Mutational analysis of a nanobody against a MazG catalytic core domain

The target is the putative catalytic core domain of a MazG-type NTP pyrophosphohydrolase from Pseudomonadota.

Target sequence: MTDPKFIELIEAATKEAEKAMLKFPQPNYVLLKIAEEAGEVVKEGVHCSEGRGDYKNLKTEITQVIAMLYRLHQEGDQTIGLEPIKNF

The binder, a nanobody (VHH), starts as: EVQLVESGGGLVQAGGSLRLSCAASGFTSDYYTMYWYRQAPGKEREWVAAILSRGLTFYADSVKGRFTISRDNSKNTVYLQMNSLKPEDTAVYYCNVRLLDDDNEFGSYWGQGTQVTVSS

Backbone model:
């Protein structure tokens, strides 16, 4: 069963991805940015588990990871010649 | 400011079809998700379908294959095509818009509902 809160997360990630594609056009290291944003999720998750984080910040970082994955799907990564995943 | 107007409800025989509309106004962002919910007498309001700003759709299991949500962004209008209607689909159907602001916070706005009654 699809969770409406997850639907909202996808909507926010779509907005962030489209902003990034407009502001930082290809070539851009999209694949590397996915790793960077995943690292931010881990960092904020650890902070939350230690009682010194903010769950809103964690949600923001999760949104950014999904946004960069969406961007990879839509545009690929031209710095390494990776084609848009949507073509397959 | 934000206004939602549902239409298209009515009385229909089991097996029939209805098309609901939800016209939205009072905002300028195109990053919004539209939902249909329904509430039968004596029941809690339940989610039925959703459509995201870029057209991705989701359905509750109880309506999959029978209901189709769609949107016309030029009119800020969302539709719910309801086919193969059953008496258990009888409910007040509500349109709900979830609107993203610049801080990615969702505002939630509801219409007043439209009655759908499916007779056996």
């Amino acid at each position: 069963m699809t969770d409406p809160k997850f639907i909202e997360l996808i909507e926010a990630a779509t907005k962030e991805a489209e902003k990034a594609m407009l502001k930082f056009p290809q070539p851009n290291y999209v694949l590397l940015k996915i790793a960077e944003e995943a690292g931010e999720v881990v960092k904020e998750g650890v902070h939350c588990s230690e009682g010194r984080g903010d769950y809103k910040n964690l949600k923001t970082e999760i949104t950014q990871v999904i946004a960069m994955l969406y961007r990879l799907h839509q545009e690929g990564d031209q710095t390494i010649g990776l084609e848009p995943i949507k073509n397959f | 400011e934000v206004q939602l107007v549902e239409s298209g409800g009515g009385l229909v025989q089991a097996g029939g079809s209805l098309r609901l509309s939800c016209a939205a106004s009072g905002f300028t962002s195109d990053y919004y998700t539209m939902y249909w919910y329904r509430q039968a007498p004596g029941k809690e309001r339940e989610w039925v379908a959703a459509i995201l700003s870029r057209g991705l759709t989701f359905y509750a299991d109880s309506v999959k294959g029978r209901f189709t949500i769609s949107r016309d962004n030029s009119k800020n209008t969302v539709y719910l095509q309801m086919n193969s209607l059953k008496p258990e689909d009888t409910a007040v159907y509500y349109c709900n818009v979830r609107l993203l602001d610049d801080d990615n916070e969702f505002g939630s706005y509801w219409g007043q509902g439209t009655q759908v009654t499916v007779s056996s």

The site lies mainly along the target's helical stretch from P4 to E18, with T2 in an adjoining loop and K56 farther along the chain. Residues are numbered sequentially along each chain, not by an antibody scheme. All structures and binding effects are computed rather than measured, and may be mistaken. Each variant is compared with the working design, the best so far, and mutations always refer to the binder.

(1) Introduced into the binder, S53K lowers predicted affinity. S53, in CDR2, hydrogen-bonds to target E11 through both backbone and side chain. Lysine offers a complementary charge but may be too long for this spot; the variant has no reliable pose to confirm that.

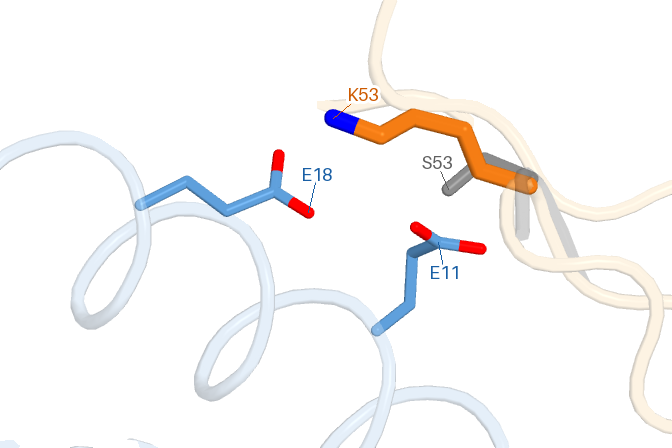
S53K overlaid on the earlier pose near E11 and E18, with the old side chain gray, the new one orange and target residues blue. In every panel, a dashed line is a polar contact in that particular model; the description keeps to bonds found in a majority of the models.

(2) Predicted affinity after S53A is reduced. Alanine lacks the hydroxyl that bonds to target E11, a plausible cause, although this variant also cannot be placed with confidence.

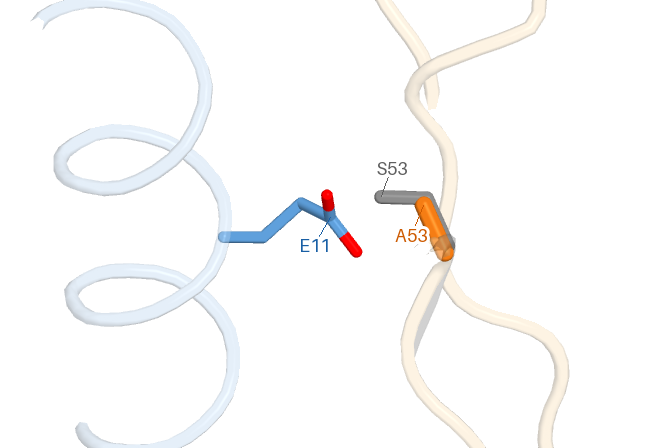
S53A overlaid on the earlier pose beside target E11.

(3) With Y31W, predicted binding goes up. The CDR1 tyrosine rests on target K15 and E18 and hydrogen-bonds to E18. Tryptophan gives up that bond but also covers E11 and T14, suggesting that broad contact with the helix is worth more here. Y31W enters the working design.

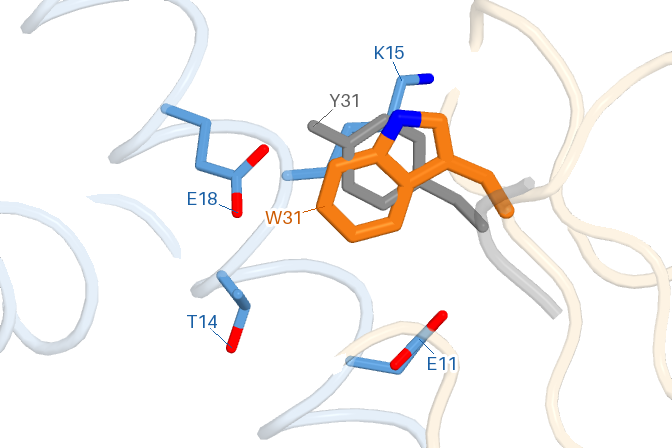
Y31W with target E11, T14, K15 and E18.

(4) As a result of Y35L, the binder gains predicted affinity. Y35, in CDR1, lies against target P4 and I7, whereas leucine only grazes P4. Reduced contact does not explain the gain, though a smaller side chain might let its neighbors settle better. Y35L is kept.

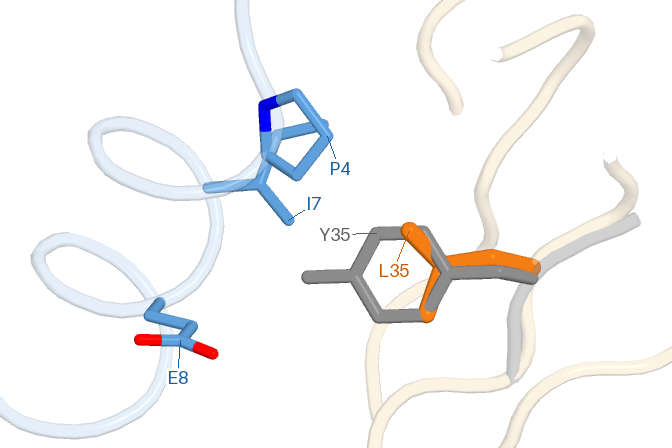
Y35L with target P4, I7 and E8.

(5) Consider R98Y, which is predicted to worsen binding sharply. R98, in CDR3, lies against target E8 and forms a salt bridge with it. Tyrosine preserves the packing but not the bridge, so the positive charge appears to be what matters.

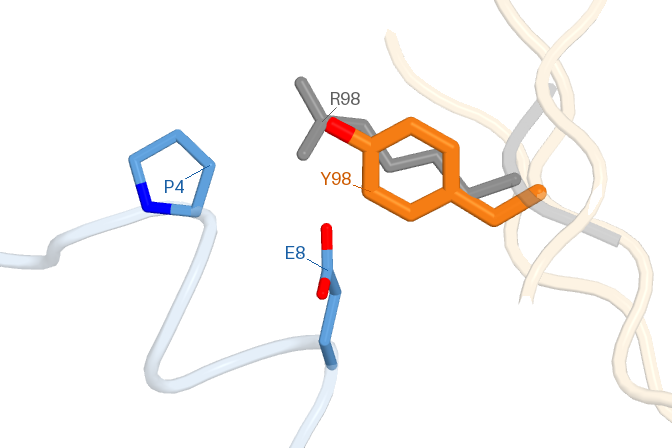
R98Y with target P4 and E8.

(6) Placed in CDR2, F58H severely compromises predicted affinity. F58 covers target T2 and I7, and the smaller, more polar histidine probably suits the nonpolar I7 poorly. Its own contacts remain uncertain.

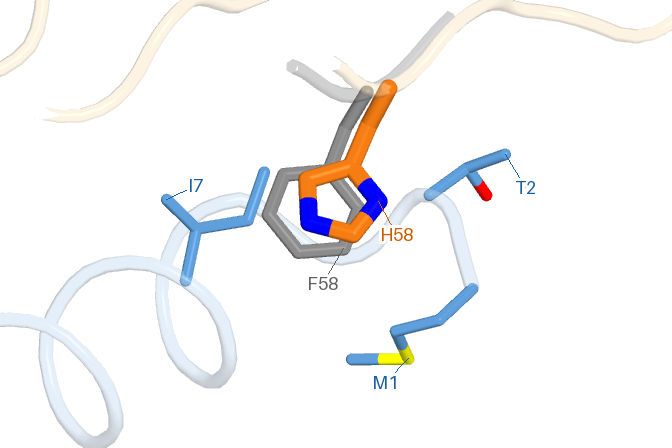
F58H with target M1, T2 and I7.

(7) Modelled affinity after W31Q is greatly reduced, and no dependable pose emerges. W31 spans target E11, T14, K15 and E18. Glutamine can hydrogen-bond but has no ring to lay over these side chains, consistent with a preference for a large aromatic surface.

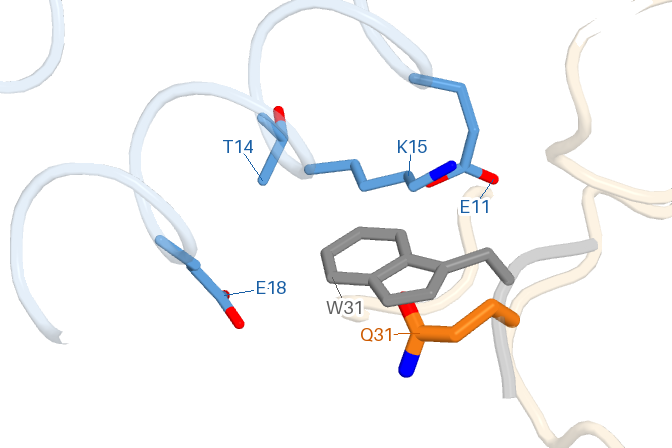
W31Q overlaid on the earlier pose near target E11, T14, K15 and E18.

(8) With L35F and S53V together, predicted binding goes down. F35 contacts target P4 and I7, much as tyrosine did. V53 touches E11 and keeps the backbone hydrogen bond, but loses the side-chain one. Elsewhere, binder L52 leaves target I7, binder F106 leaves target E11, and binder R98 sits near the like-charged target K5. Neither mutation can be blamed individually.

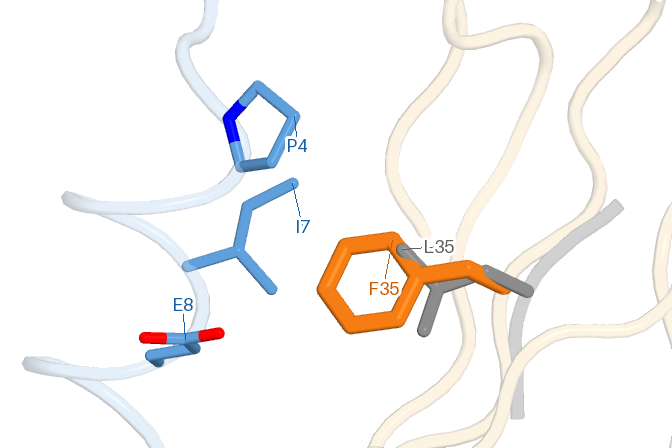
L35F with target P4, I7 and E8.

(9) As a result of S53D, much predicted affinity is lost. Aspartate replaces the hydroxyl that bonds to target E11 with a negative charge. Repulsion is a likely cause, though the variant's pose is unreliable.

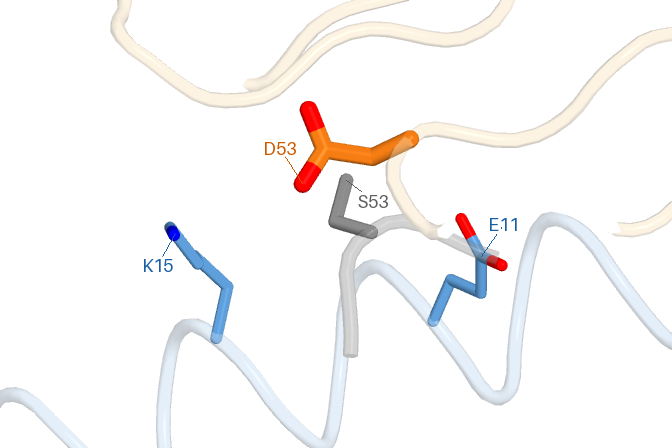
S53D with target E11 and K15.

(10) Consider L52F with F106I, a pair expected to weaken binding greatly. L52, in CDR2, fits against target I7, I10 and E11, while F106, in CDR3, covers E8 and E11. Added bulk at the first or loss of the ring at the second could spoil the fit, but the effects are inseparable and the new contacts uncertain.

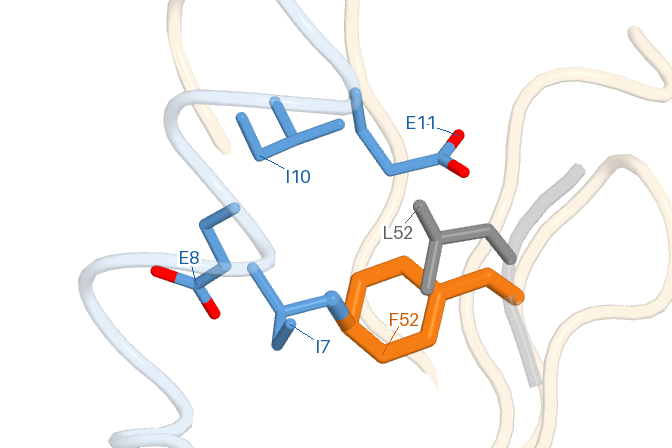
L52F with target I7, E8, I10 and E11.

(11) Introduced into the working design, S53E strongly impairs predicted affinity and leaves the pose in doubt. Like aspartate, glutamate probably brings negative charge against target E11 where serine supplies a hydrogen bond, and the extra length is no remedy.

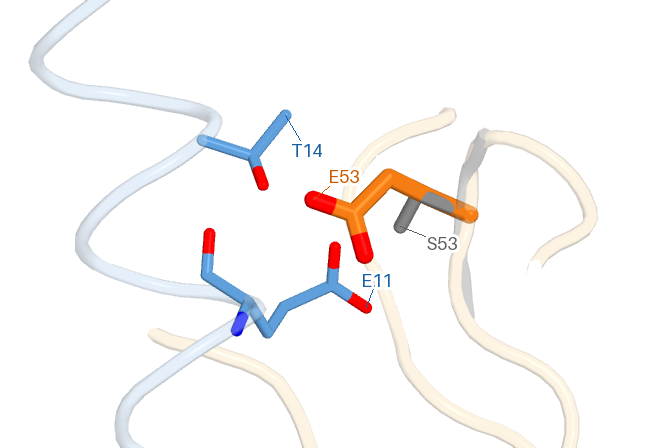
S53E overlaid on the earlier pose near target E11 and T14.

(12) Computed affinity after A50W is far lower. A50, in CDR2, contacts target I7 with only a methyl group. Tryptophan probably overfills this space, although no trustworthy pose is available to show a clash.

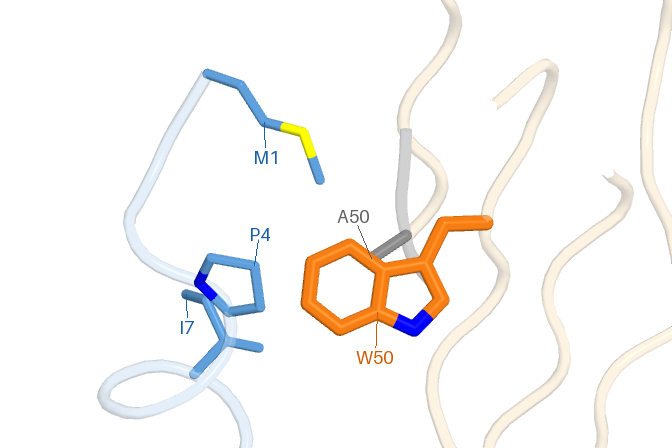
A50W with target M1, P4 and I7.

(13) With S53A, now in the design carrying W31 and L35, predicted binding again goes down. This time the contacts are interpretable: the backbone hydrogen bond to target E11 survives and the side-chain bond disappears. This points to the serine hydroxyl itself as a contributor.

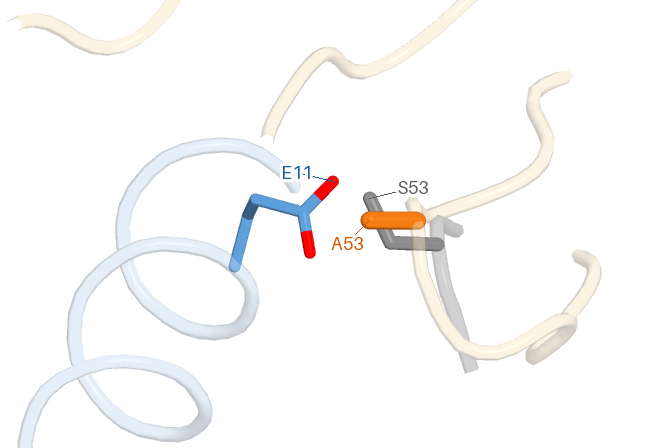
S53A beside target E11.

(14) As a result of L56M, predicted affinity is essentially neither gained nor lost. Both side chains only brush target I10, so this CDR2 position seems too peripheral for a conservative exchange to matter. The working design retains L56.

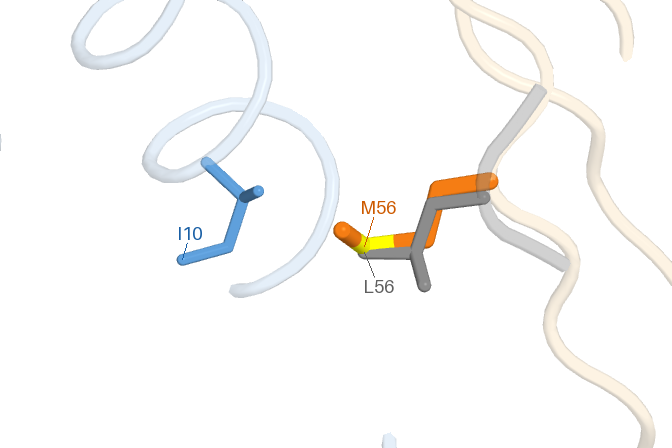
L56M beside target I10.

(15) Consider L52R with S53Q, which together are predicted to worsen binding markedly. Arginine puts a charge where leucine meets the nonpolar target I7 and I10, and glutamine lengthens the short side chain that bonds to E11. Either could be responsible, and the binding geometry is unresolved.

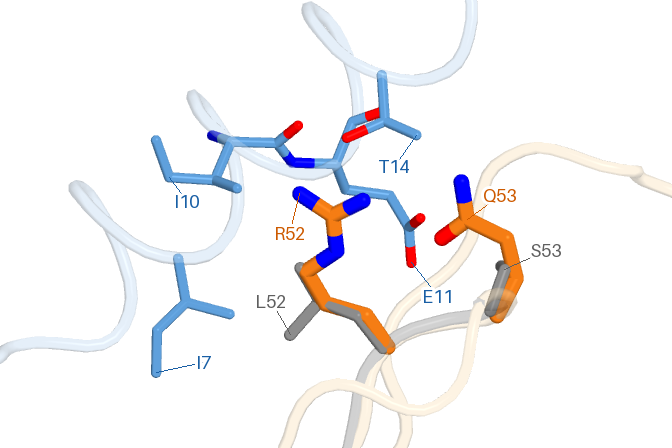
L52R and S53Q overlaid on the earlier pose near target I7, I10, E11 and T14.

(16) Introduced into CDR1, T33Q gives a much weaker predicted affinity. T33 hydrogen-bonds to target E11, whereas glutamine loses that bond and makes only glancing contact with I7, E8 and E11. A short hydroxyl side chain appears better matched to this spot.

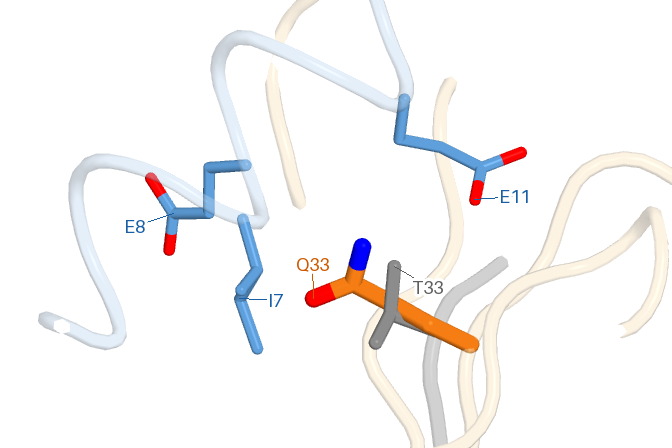
T33Q with target I7, E8 and E11.

(17) Predicted affinity after S29E and G107D together is improved. Neither position, in CDR1 and CDR3 respectively, contacts the target steadily before or after, and binder W31 loses its contact with target E11. The contacts therefore do not explain the gain, and neither mutation can be credited alone. Both are kept.

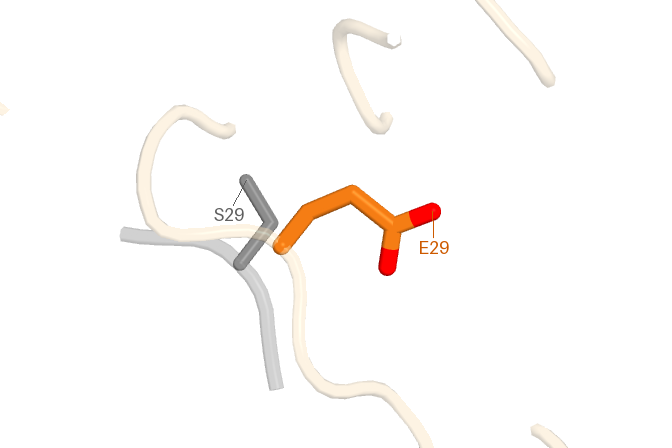
S29E, with no target residue close enough to be drawn.

The best design overall carries S29E, Y31W, Y35L and G107D. Its predicted binding is far better than that of the starting design, and its interface is modelled with moderate confidence.

Final sequence: EVQLVESGGGLVQAGGSLRLSCAASGFTEDWYTMLWYRQAPGKEREWVAAILSRGLTFYADSVKGRFTISRDNSKNTVYLQMNSLKPEDTAVYYCNVRLLDDDNEFDSYWGQGTQVTVSS

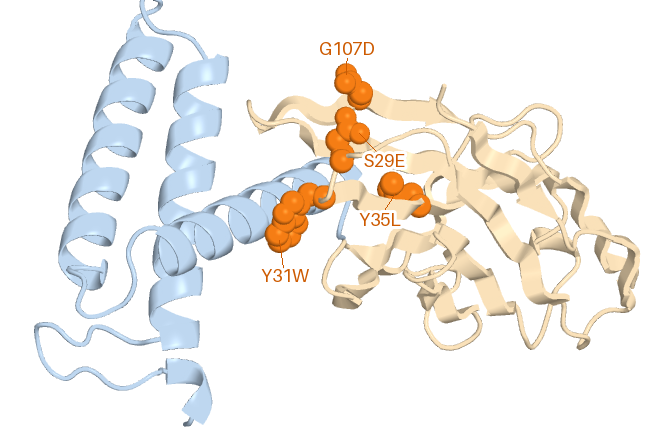
The final complex, with the target pale blue, the binder pale orange and side chains that differ from the start as orange spheres.

Against this target, the predictions favor short hydroxyl side chains at binder positions 33 and 53, both hydrogen-bonding to target E11, and arginine at 98 to pair with target E8. They favor tryptophan at 31 across target T14, K15 and E18. Around target P4 and I7, they favor closely fitted nonpolar residues: leucine at 35, alanine at 50 and phenylalanine at 58. Binder L52 and F106 also look worth keeping, though they were changed only in pairs, and E29 and D107 are supported only together.

The final model also has salt bridges from binder R54 to target E18 and from binder E105 to target K56, hydrogen bonds from binder D101 and N104 around target K15 and E16, and packing by binder W47 and L100, none of them tested by mutation. The predictions argue against replacing S53, especially with an acid, and against glutamine at 31 or 33, great bulk at 50, a polar ring at 58 and loss of the charge at 98.